# Substitutions in a minibinder against a type III secretion system chaperone

The target is a type III secretion system chaperone from Pseudochelatococcus lubricantis.

Target sequence: MSTLADPTFLFSEFGRKLGLPDLKLDDNNAIRLTFDDIVIDAQYDPDKRHLILLSVIGNLPAAVDTERYANLLEVNLAGLLVGTGAIGLDRQENRLIYADHLSFEGLEQAAFEEFFRQSVNVAEAWRNLISSREFTADARPDAVSAGEQLASLRV

Starting binder sequence: SDPASPERLTLTDRDGKPHDLTLIQIVYKTAERSLVVYEGIDDEGFTYKVAVIFVNEDGEWRVKLAALL

This is the structural model for those sequences.
Amino acid sequence: MSTLADPTFLFSEFGRKLGLPDLKLDDNNAIRLTFDDIVIDAQYDPDKRHLILLSVIGNLPAAVDTERYANLLEVNLAGLLVGTGAIGLDRQENRLIYADHLSFEGLEQAAFEEFFRQSVNVAEAWRNLISSREFTADARPDAVSAGEQLASLRV
Amino acid sequence: SDPASPERLTLTDRDGKPHDLTLIQIVYKTAERSLVVYEGIDDEGFTYKVAVIFVNEDGEWRVKLAALL
């Protein structure tokens, strides 16, 4: 049976578990949530019955070379094969932004809450990647990327 | 077996902690480069996924990049 998921109830119950009374969408069907230093902006579209999620990951370094962009795109490709979200670039402010969406068709409370938890984890993972020495190392000629230093390939 | 996409992989994080990973998906593989996805289980029993880029340099395969997904 297709159950009509109610965003008011879903957010209210989510808020109760987070200790945030009266958690609700604003008059524009939008909400901003902060989980430690990860900011989630979400907006519900009642006509399409889906929630769009955006999280600003952070600014890219001033001089990002082709290899670094290619690595971001390859990680993004891998992420799309195991999930539904993706990164994009805000060229105006040179910011990496994570985006995902959630259909409310047949949506249960547990899946609603899991979507936010996973989105925060993925956003944090992207932030860690663009902050890593591996991504920023070209400013220091003797630097070794954190992934290469910390990765052991057992053969 | 295949060094461009080994079935099992151990990666060491920044704190020196080893992570035992199992191959779950090959995104692509060439003679020089591969992009693969691994899965691990953390200390609390939850699964996590890691994207790994392998490169072949001078006949030797190595990890170029590993990133949590």

All structures and binding effects described here came from computation, and none was measured.

## Step 1: A67->G

A67->G was predicted to bind far more weakly than the starting design. The binder's A67, on strand 5, had rested against the target's helical residues V75 and L129. Glycine made no lasting contact, and the binder moved on the target. Losing the methyl group probably left a hydrophobic gap, and glycine may also have loosened the strand. The starting sequence remained the working design.

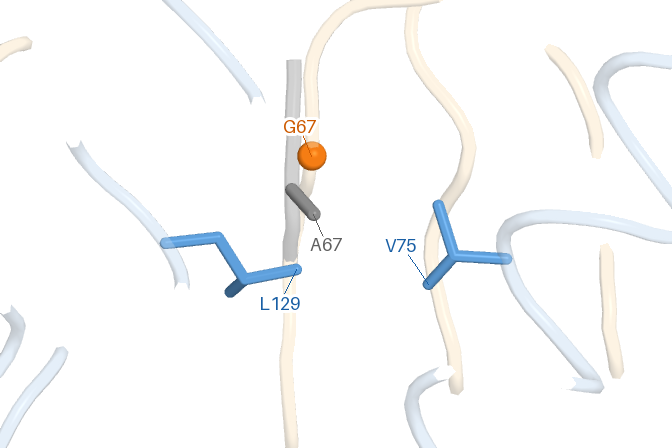
A67->G beside target V75 and L129, with the old side chain in gray, the new one in orange and target residues in blue. Throughout, dashed lines are the polar contacts of just the one model drawn; a bond that most other predictions lack is treated as absent in the text.

## Step 2: T12->K

Judged against the working design, the T12->K variant's predicted hold on the target was neither firmer nor looser. The binder's T12, on strand 1, had no persistent contact, and the longer lysine only grazed the target's V144 and A146, neither of which offered a charged partner. The substitution was not kept.

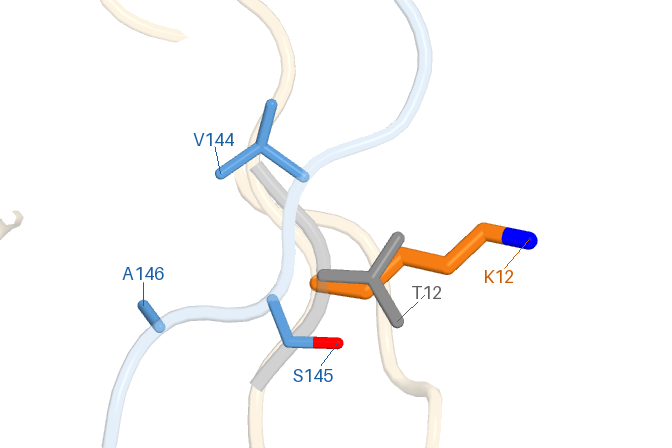
T12->K near target V144, S145 and A146, with the old binder laid onto the new pose.

## Step 3: A67->V

Once A67->V was introduced, the binder became a weaker one in the model. Valine met the same target residues as alanine, V75 and L129, so the contacts alone did not explain the loss. Taken with the glycine result, it suggested a snug space that suited a methyl group better than a branched side chain. Alanine stayed.

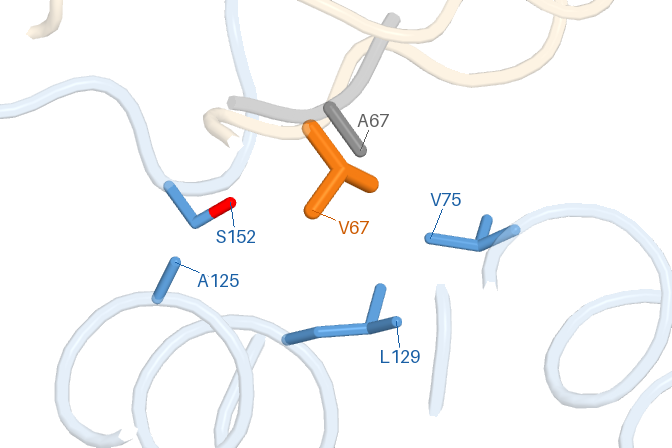
A67->V with target V75, A125, L129 and S152.

## Step 4: T12->Q, R14->W and I53->N

For the variant with T12->Q, R14->W and I53->N, binding was expected to be far weaker than the working design's. The binder's Q12 newly brushed target residues A151 to L153, and loop residue 14 traded a faint contact with target L150 for tryptophan packing against R133 and Q149. On strand 4, I53 had lain against the target's N71 and E74, whereas asparagine only just reached E74.

The binder shifted, its Y28 stopped packing against target E74, and its R33 lost the salt bridge to E67 and the hydrogen bond to N71. Replacing isoleucine with a polar residue may have unsettled this patch, but no substitution was isolated. All three were dropped.

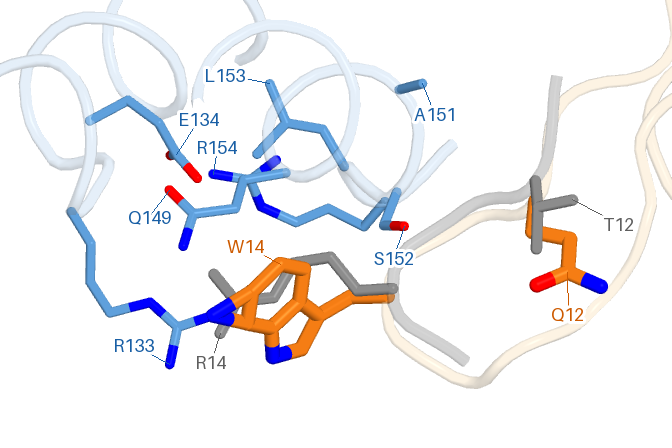
R14->W and T12->Q with target R133, E134, Q149 and A151 to R154.

## Step 5: L11->V

With L11->V, the modelled binder held the target about as firmly as before. On strand 1, the binder's L11 had only skimmed target L150, while valine settled against both A146 and L150. This extra hydrophobic contact near the end of the target chain brought no evident gain, and leucine was retained.

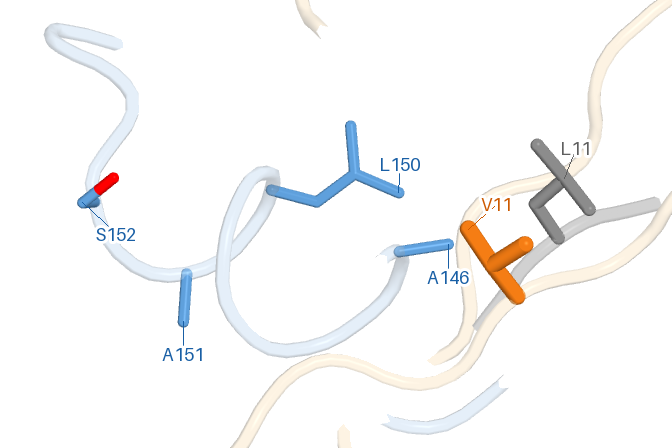
L11->V with target A146, L150, A151 and S152.

## Step 6: S5->A, K64->D and L65->A

Per the model, S5->A, K64->D and L65->A together probably impaired recognition of the target severely. The binder's S5 lay in a loop without lasting target contact. On strand 5, K64 had lightly touched the target's E67 and S145, and L65 had leaned on N71. The variant could not be placed reliably, so its contacts were unknown. An acid near target E67 and the loss of leucine's bulk were both plausible causes. The set was discarded.

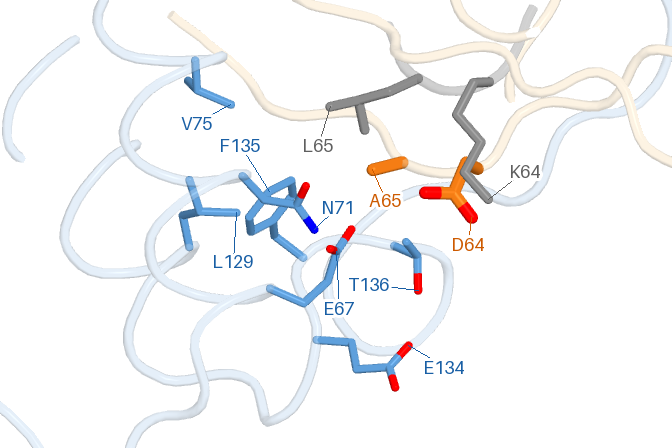
K64->D and L65->A with target E67, N71, V75, L129, E134, F135 and T136.

## Step 7: P6->K, L11->V and A67->G

Predicted binding with P6->K, L11->V and A67->G was weaker than the working design's. The binder's loop position 6 stayed clear of the target, V11 lay against target G147, L150 and A151, and G67 lost V75 while keeping only a trace of contact with L129. As the binder moved, its L9, Q25 and F46 picked up target L150, V82 and R117 respectively, but Y28 lost its packing against E74 and R33 its hydrogen bond to N71.

Glycine was the likeliest cause, given step 1, and the new contacts may have softened the loss. Nothing was carried forward.

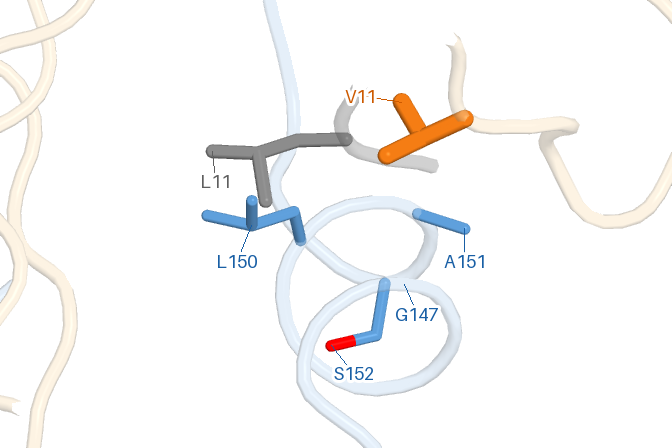
L11->V with target G147, L150, A151 and S152.

## Step 8: R8->K

Judged against the working design, R8->K left the computed hold on the target essentially unchanged. Neither side chain at this strand 1 position made sustained contact, and the positive charge was conserved. The binder did shift, bringing its R14 near the like-charged target R154, without apparent cost. R8 stayed.

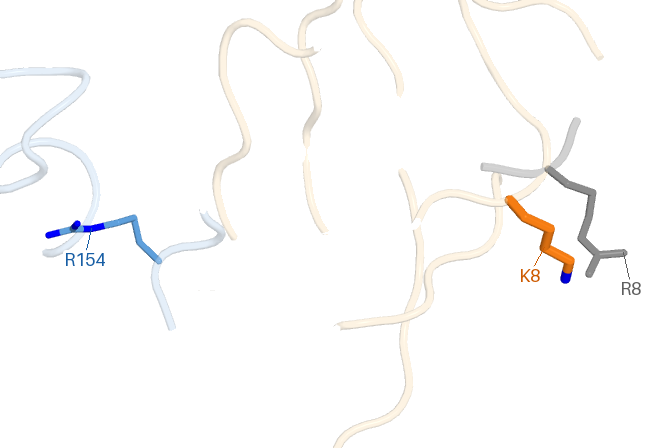
R8->K with target R154.

## Step 9: Q25->I

Once Q25->I was introduced, the binder was predicted to bind more tightly. On strand 2, its glutamine had rested against target L81. Isoleucine only brushed the neighboring V82, and elsewhere the binder's D13 gained contact with target L153. These modest changes did not clearly explain the gain, although a nonpolar, strand-favoring residue plausibly suited the hydrophobic helix surface better than an amide. This variant became the working design.

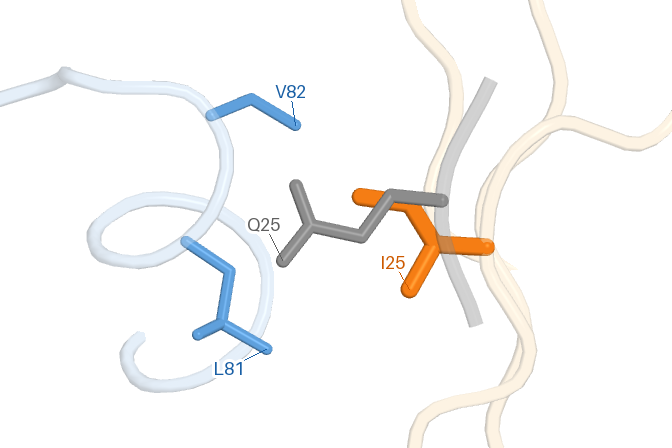
Q25->I with target L81 and V82.

## Step 10: H19->M

For the H19->M variant, expected binding was on par with the working design's. The binder's H19, on strand 2, had lain against target L153 and V155, and methionine kept neither contact. The binder resettled, with its D13 leaving target L153 and its R14 forming a hydrogen bond to N128. Either these changes offset each other or the target's tail contributed little. Histidine was retained.

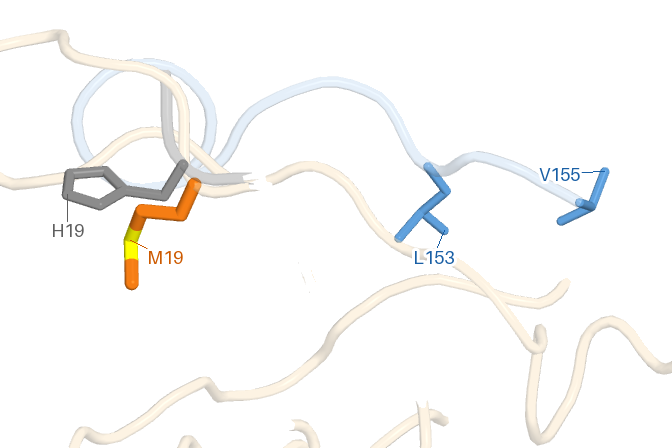
H19->M with target L153 and V155.

## Step 11: L35->K

With L35->K, the binder was predicted to hold the target far less firmly. Its L35, on strand 3, had sat against target E74, and the lysine variant yielded no trustworthy arrangement on the target. Although lysine could in principle pair with that glutamate, the position probably needed a nonpolar side chain, with a charge being costly to bury so close to target L77. Leucine stayed.

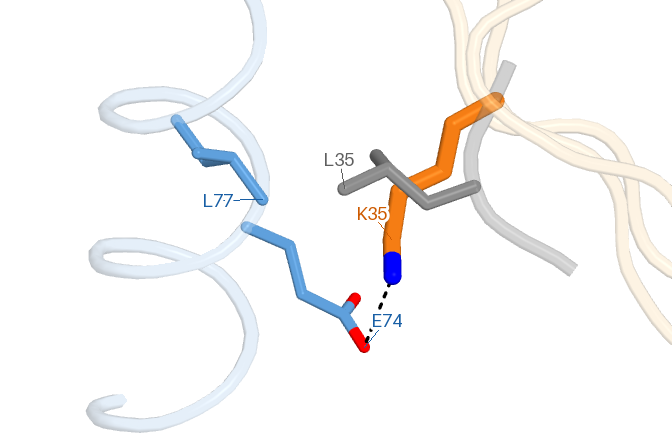
L35->K with target E74 and L77.

## Step 12: D42->N

Per the model, D42->N probably left recognition of the target intact. Aspartate and asparagine at this position on the binder's strand 3 both rested against target V155. They are similar in shape, and the charge seemed to matter little in this arrangement. The working design kept D42.

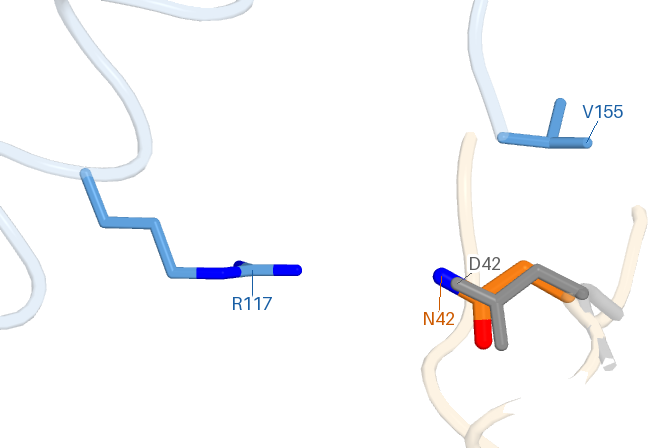
D42->N with target R117 and V155.

## Step 13: V63->A

V63->A and the working design were roughly equivalent in predicted binding. The binder's V63, on strand 5, had contacted target A146 and Q149, and the shorter alanine lost both. This suggested again that contacts toward the end of the target chain were dispensable. The substitution was not adopted.

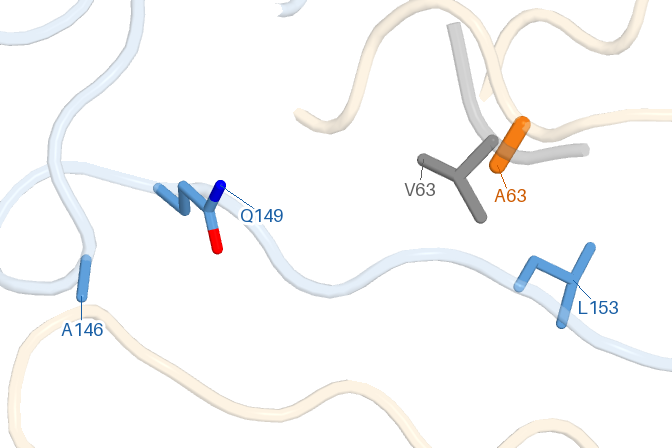
V63->A with target A146, Q149 and L153.

## Step 14: L68->P

Judged against the working design, the L68->P variant's modelled hold on the target was firmer. At the end of the binder's strand 5, leucine had lain against target L153. Proline instead nestled against the helical residues V122, A125 and W126, and its backbone accepted a hydrogen bond from W126. The binder shifted so that its V27 and L35 gained target A78 and its D42 formed a salt bridge with R117. Its D13 and H19 left target L153, and A67 left L129.

The compact ring seemed to suit this hydrophobic surface, exchanging tail contacts for probably steadier helical ones. The variant became the working design.

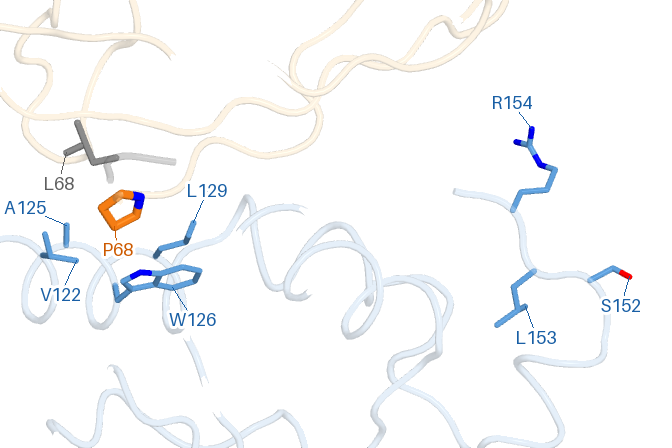
L68->P with target V122, A125, W126, L129 and S152 to R154.

## Step 15: I25->P

Once I25->P was introduced, the binder became a weaker one by prediction. Its I25, which by now rested against target L81, gave way to a proline against V82. The binder's V37 also gained target V82 and H19 regained the tail, but Y28 lost its packing against E74 and F46 lost E114. Proline lacks a backbone NH and may have distorted strand 2, a cost it would largely have escaped at position 68 near the chain end. Isoleucine stayed.

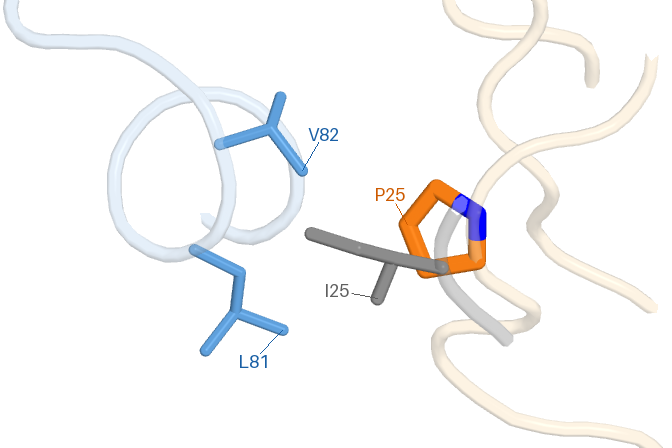
I25->P with target L81 and V82.

## Step 16: V36->L, V63->I and K64->E

For the variant with V36->L, V63->I and K64->E, binding was expected to be stronger than the working design's. The binder's position 36, on strand 3, had no lasting target contact with either residue. V63 by then had none either, and isoleucine just reached target Q149. K64 had formed a salt bridge with target D138. Glutamate paired with R140 instead and made backbone hydrogen bonds to R68 and Q149, despite lying near the like-charged E67.

The binder moved, bringing its Y28 and L35 against target L77, while Y28 lost its packing against E74 and R33 its hydrogen bond to N71. Position 64 changed most visibly, but could not be credited alone. All three substitutions entered the working design.

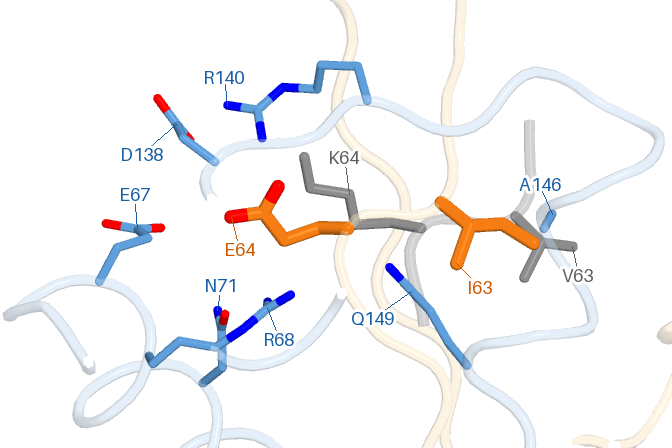
K64->E and V63->I with target E67, R68, N71, D138, R140, A146 and Q149.

## Step 17: R14->D, Y28->R and L69->R

With R14->D, Y28->R and L69->R, the binder was computed to hold the target much less firmly. Its R14 had hydrogen-bonded to and lain against target N128. Y28, on strand 2, had hydrogen-bonded to E74 while contacting L77, and the terminal L69 had covered A78, G79 and V82. No dependable complex emerged for the variant. Putting arginines against nonpolar surfaces was a plausible cause, though the reversed charge at position 14 may have contributed. The set was dropped.

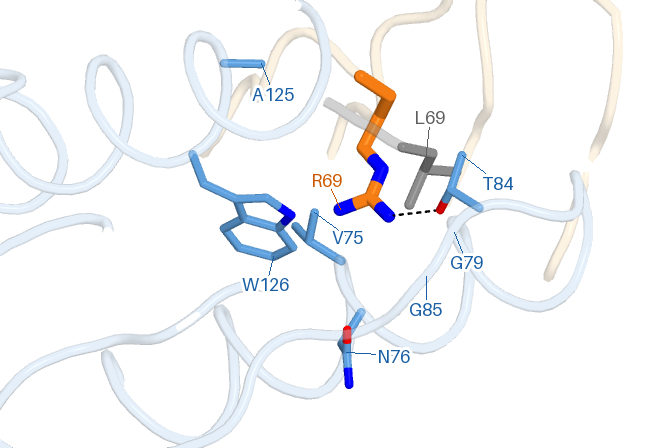
L69->R with target V75, N76, G79, T84, G85, A125 and W126.

## Step 18: R14->H, A67->E and L69->K

Per the model, R14->H, A67->E and L69->K probably impaired recognition of the target greatly. The binder took up a different position altogether. Its H14 lost target N128, and K69 left the A78, G79 and V82 patch. A67 had fitted against target V75 and W126, whereas glutamate only skimmed V75, A78, G79 and V82. Charges at these hydrophobic sites probably displaced the binder, although their separate effects were unresolved. None of the substitutions was kept.

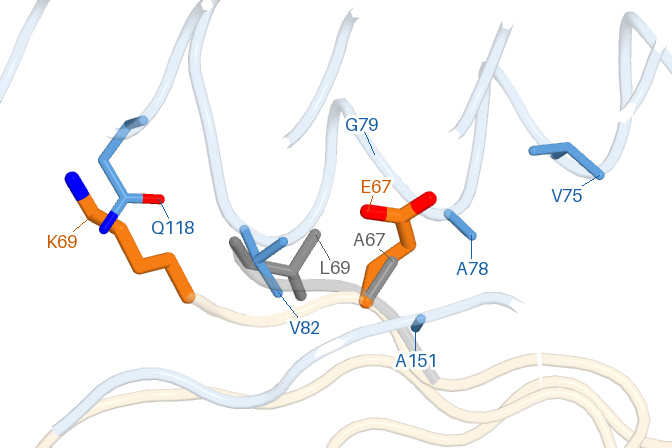
L69->K and A67->E with target V75, A78, G79, V82, Q118 and A151, with the old binder laid onto the new pose.

## Step 19: R62->L

R62->L was about equivalent to the working design in predicted binding. On strand 5, the binder's arginine had grazed target P141, and leucine rested against R140 instead. Removing a positive charge beside this target loop brought no evident benefit, perhaps because the site was peripheral. R62 stayed.

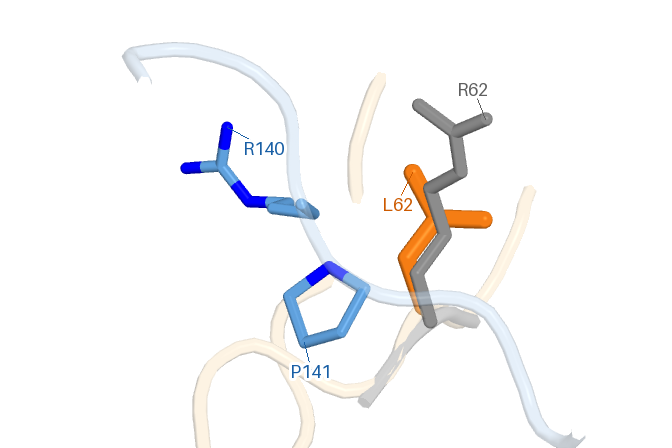
R62->L with target R140 and P141.

## The final design

The best design was the one from step 16, carrying Q25->I, V36->L, V63->I, K64->E and L68->P. It was predicted to bind far better than the starting design, and its interface was modelled with confidence.

Final binder sequence: SDPASPERLTLTDRDGKPHDLTLIIIVYKTAERSLLVYEGIDDEGFTYKVAVIFVNEDGEWRIELAAPL

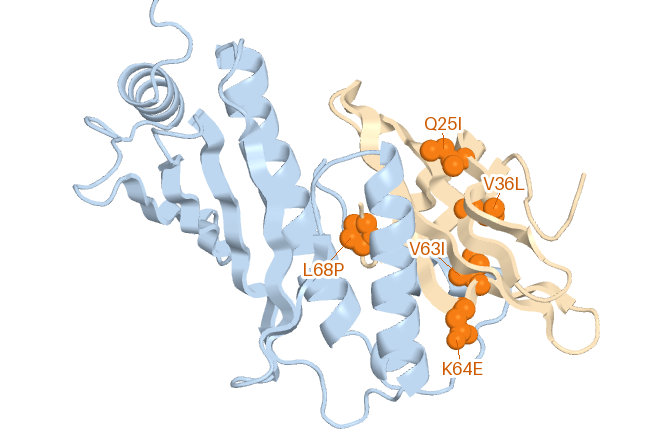
The final complex, with the target in pale blue, the binder in pale orange and side chains that differ from the start as orange spheres.

## What the predictions favored for this target

The predictions favored nonpolar coverage of the target's helices. The binder's I25, V27, L35, A51 and L69 spread across target V75, L77, A78, G79, L81 and V82, while L65 met L129 and F135. Position 67, against target V75 and W126, did best as alanine, with both glycine and valine faring worse. Proline at 68 was favored over leucine and sat against target V122, A125 and W126.

Polar contacts bordered this surface. The binder's R33 paired with target E67 and E74, and Y28 hydrogen-bonded to E74 beside the packing from I53. Binder R14 hydrogen-bonded to target N128, and E64 paired with R140. These contacts belonged to the best predicted interface, but their individual worth was not established.

The predictions argued against lysine at binder position 35 and proline at 25. Charges at 67 and 69, arginine at 28, asparagine at 53 and alanine at 65 were also suspect, though each appeared only in combinations. Single substitutions at 8, 11, 12, 19, 42, 62 and 63 changed little, and adding or removing contacts with the target's tail alone made no clear difference to predicted binding.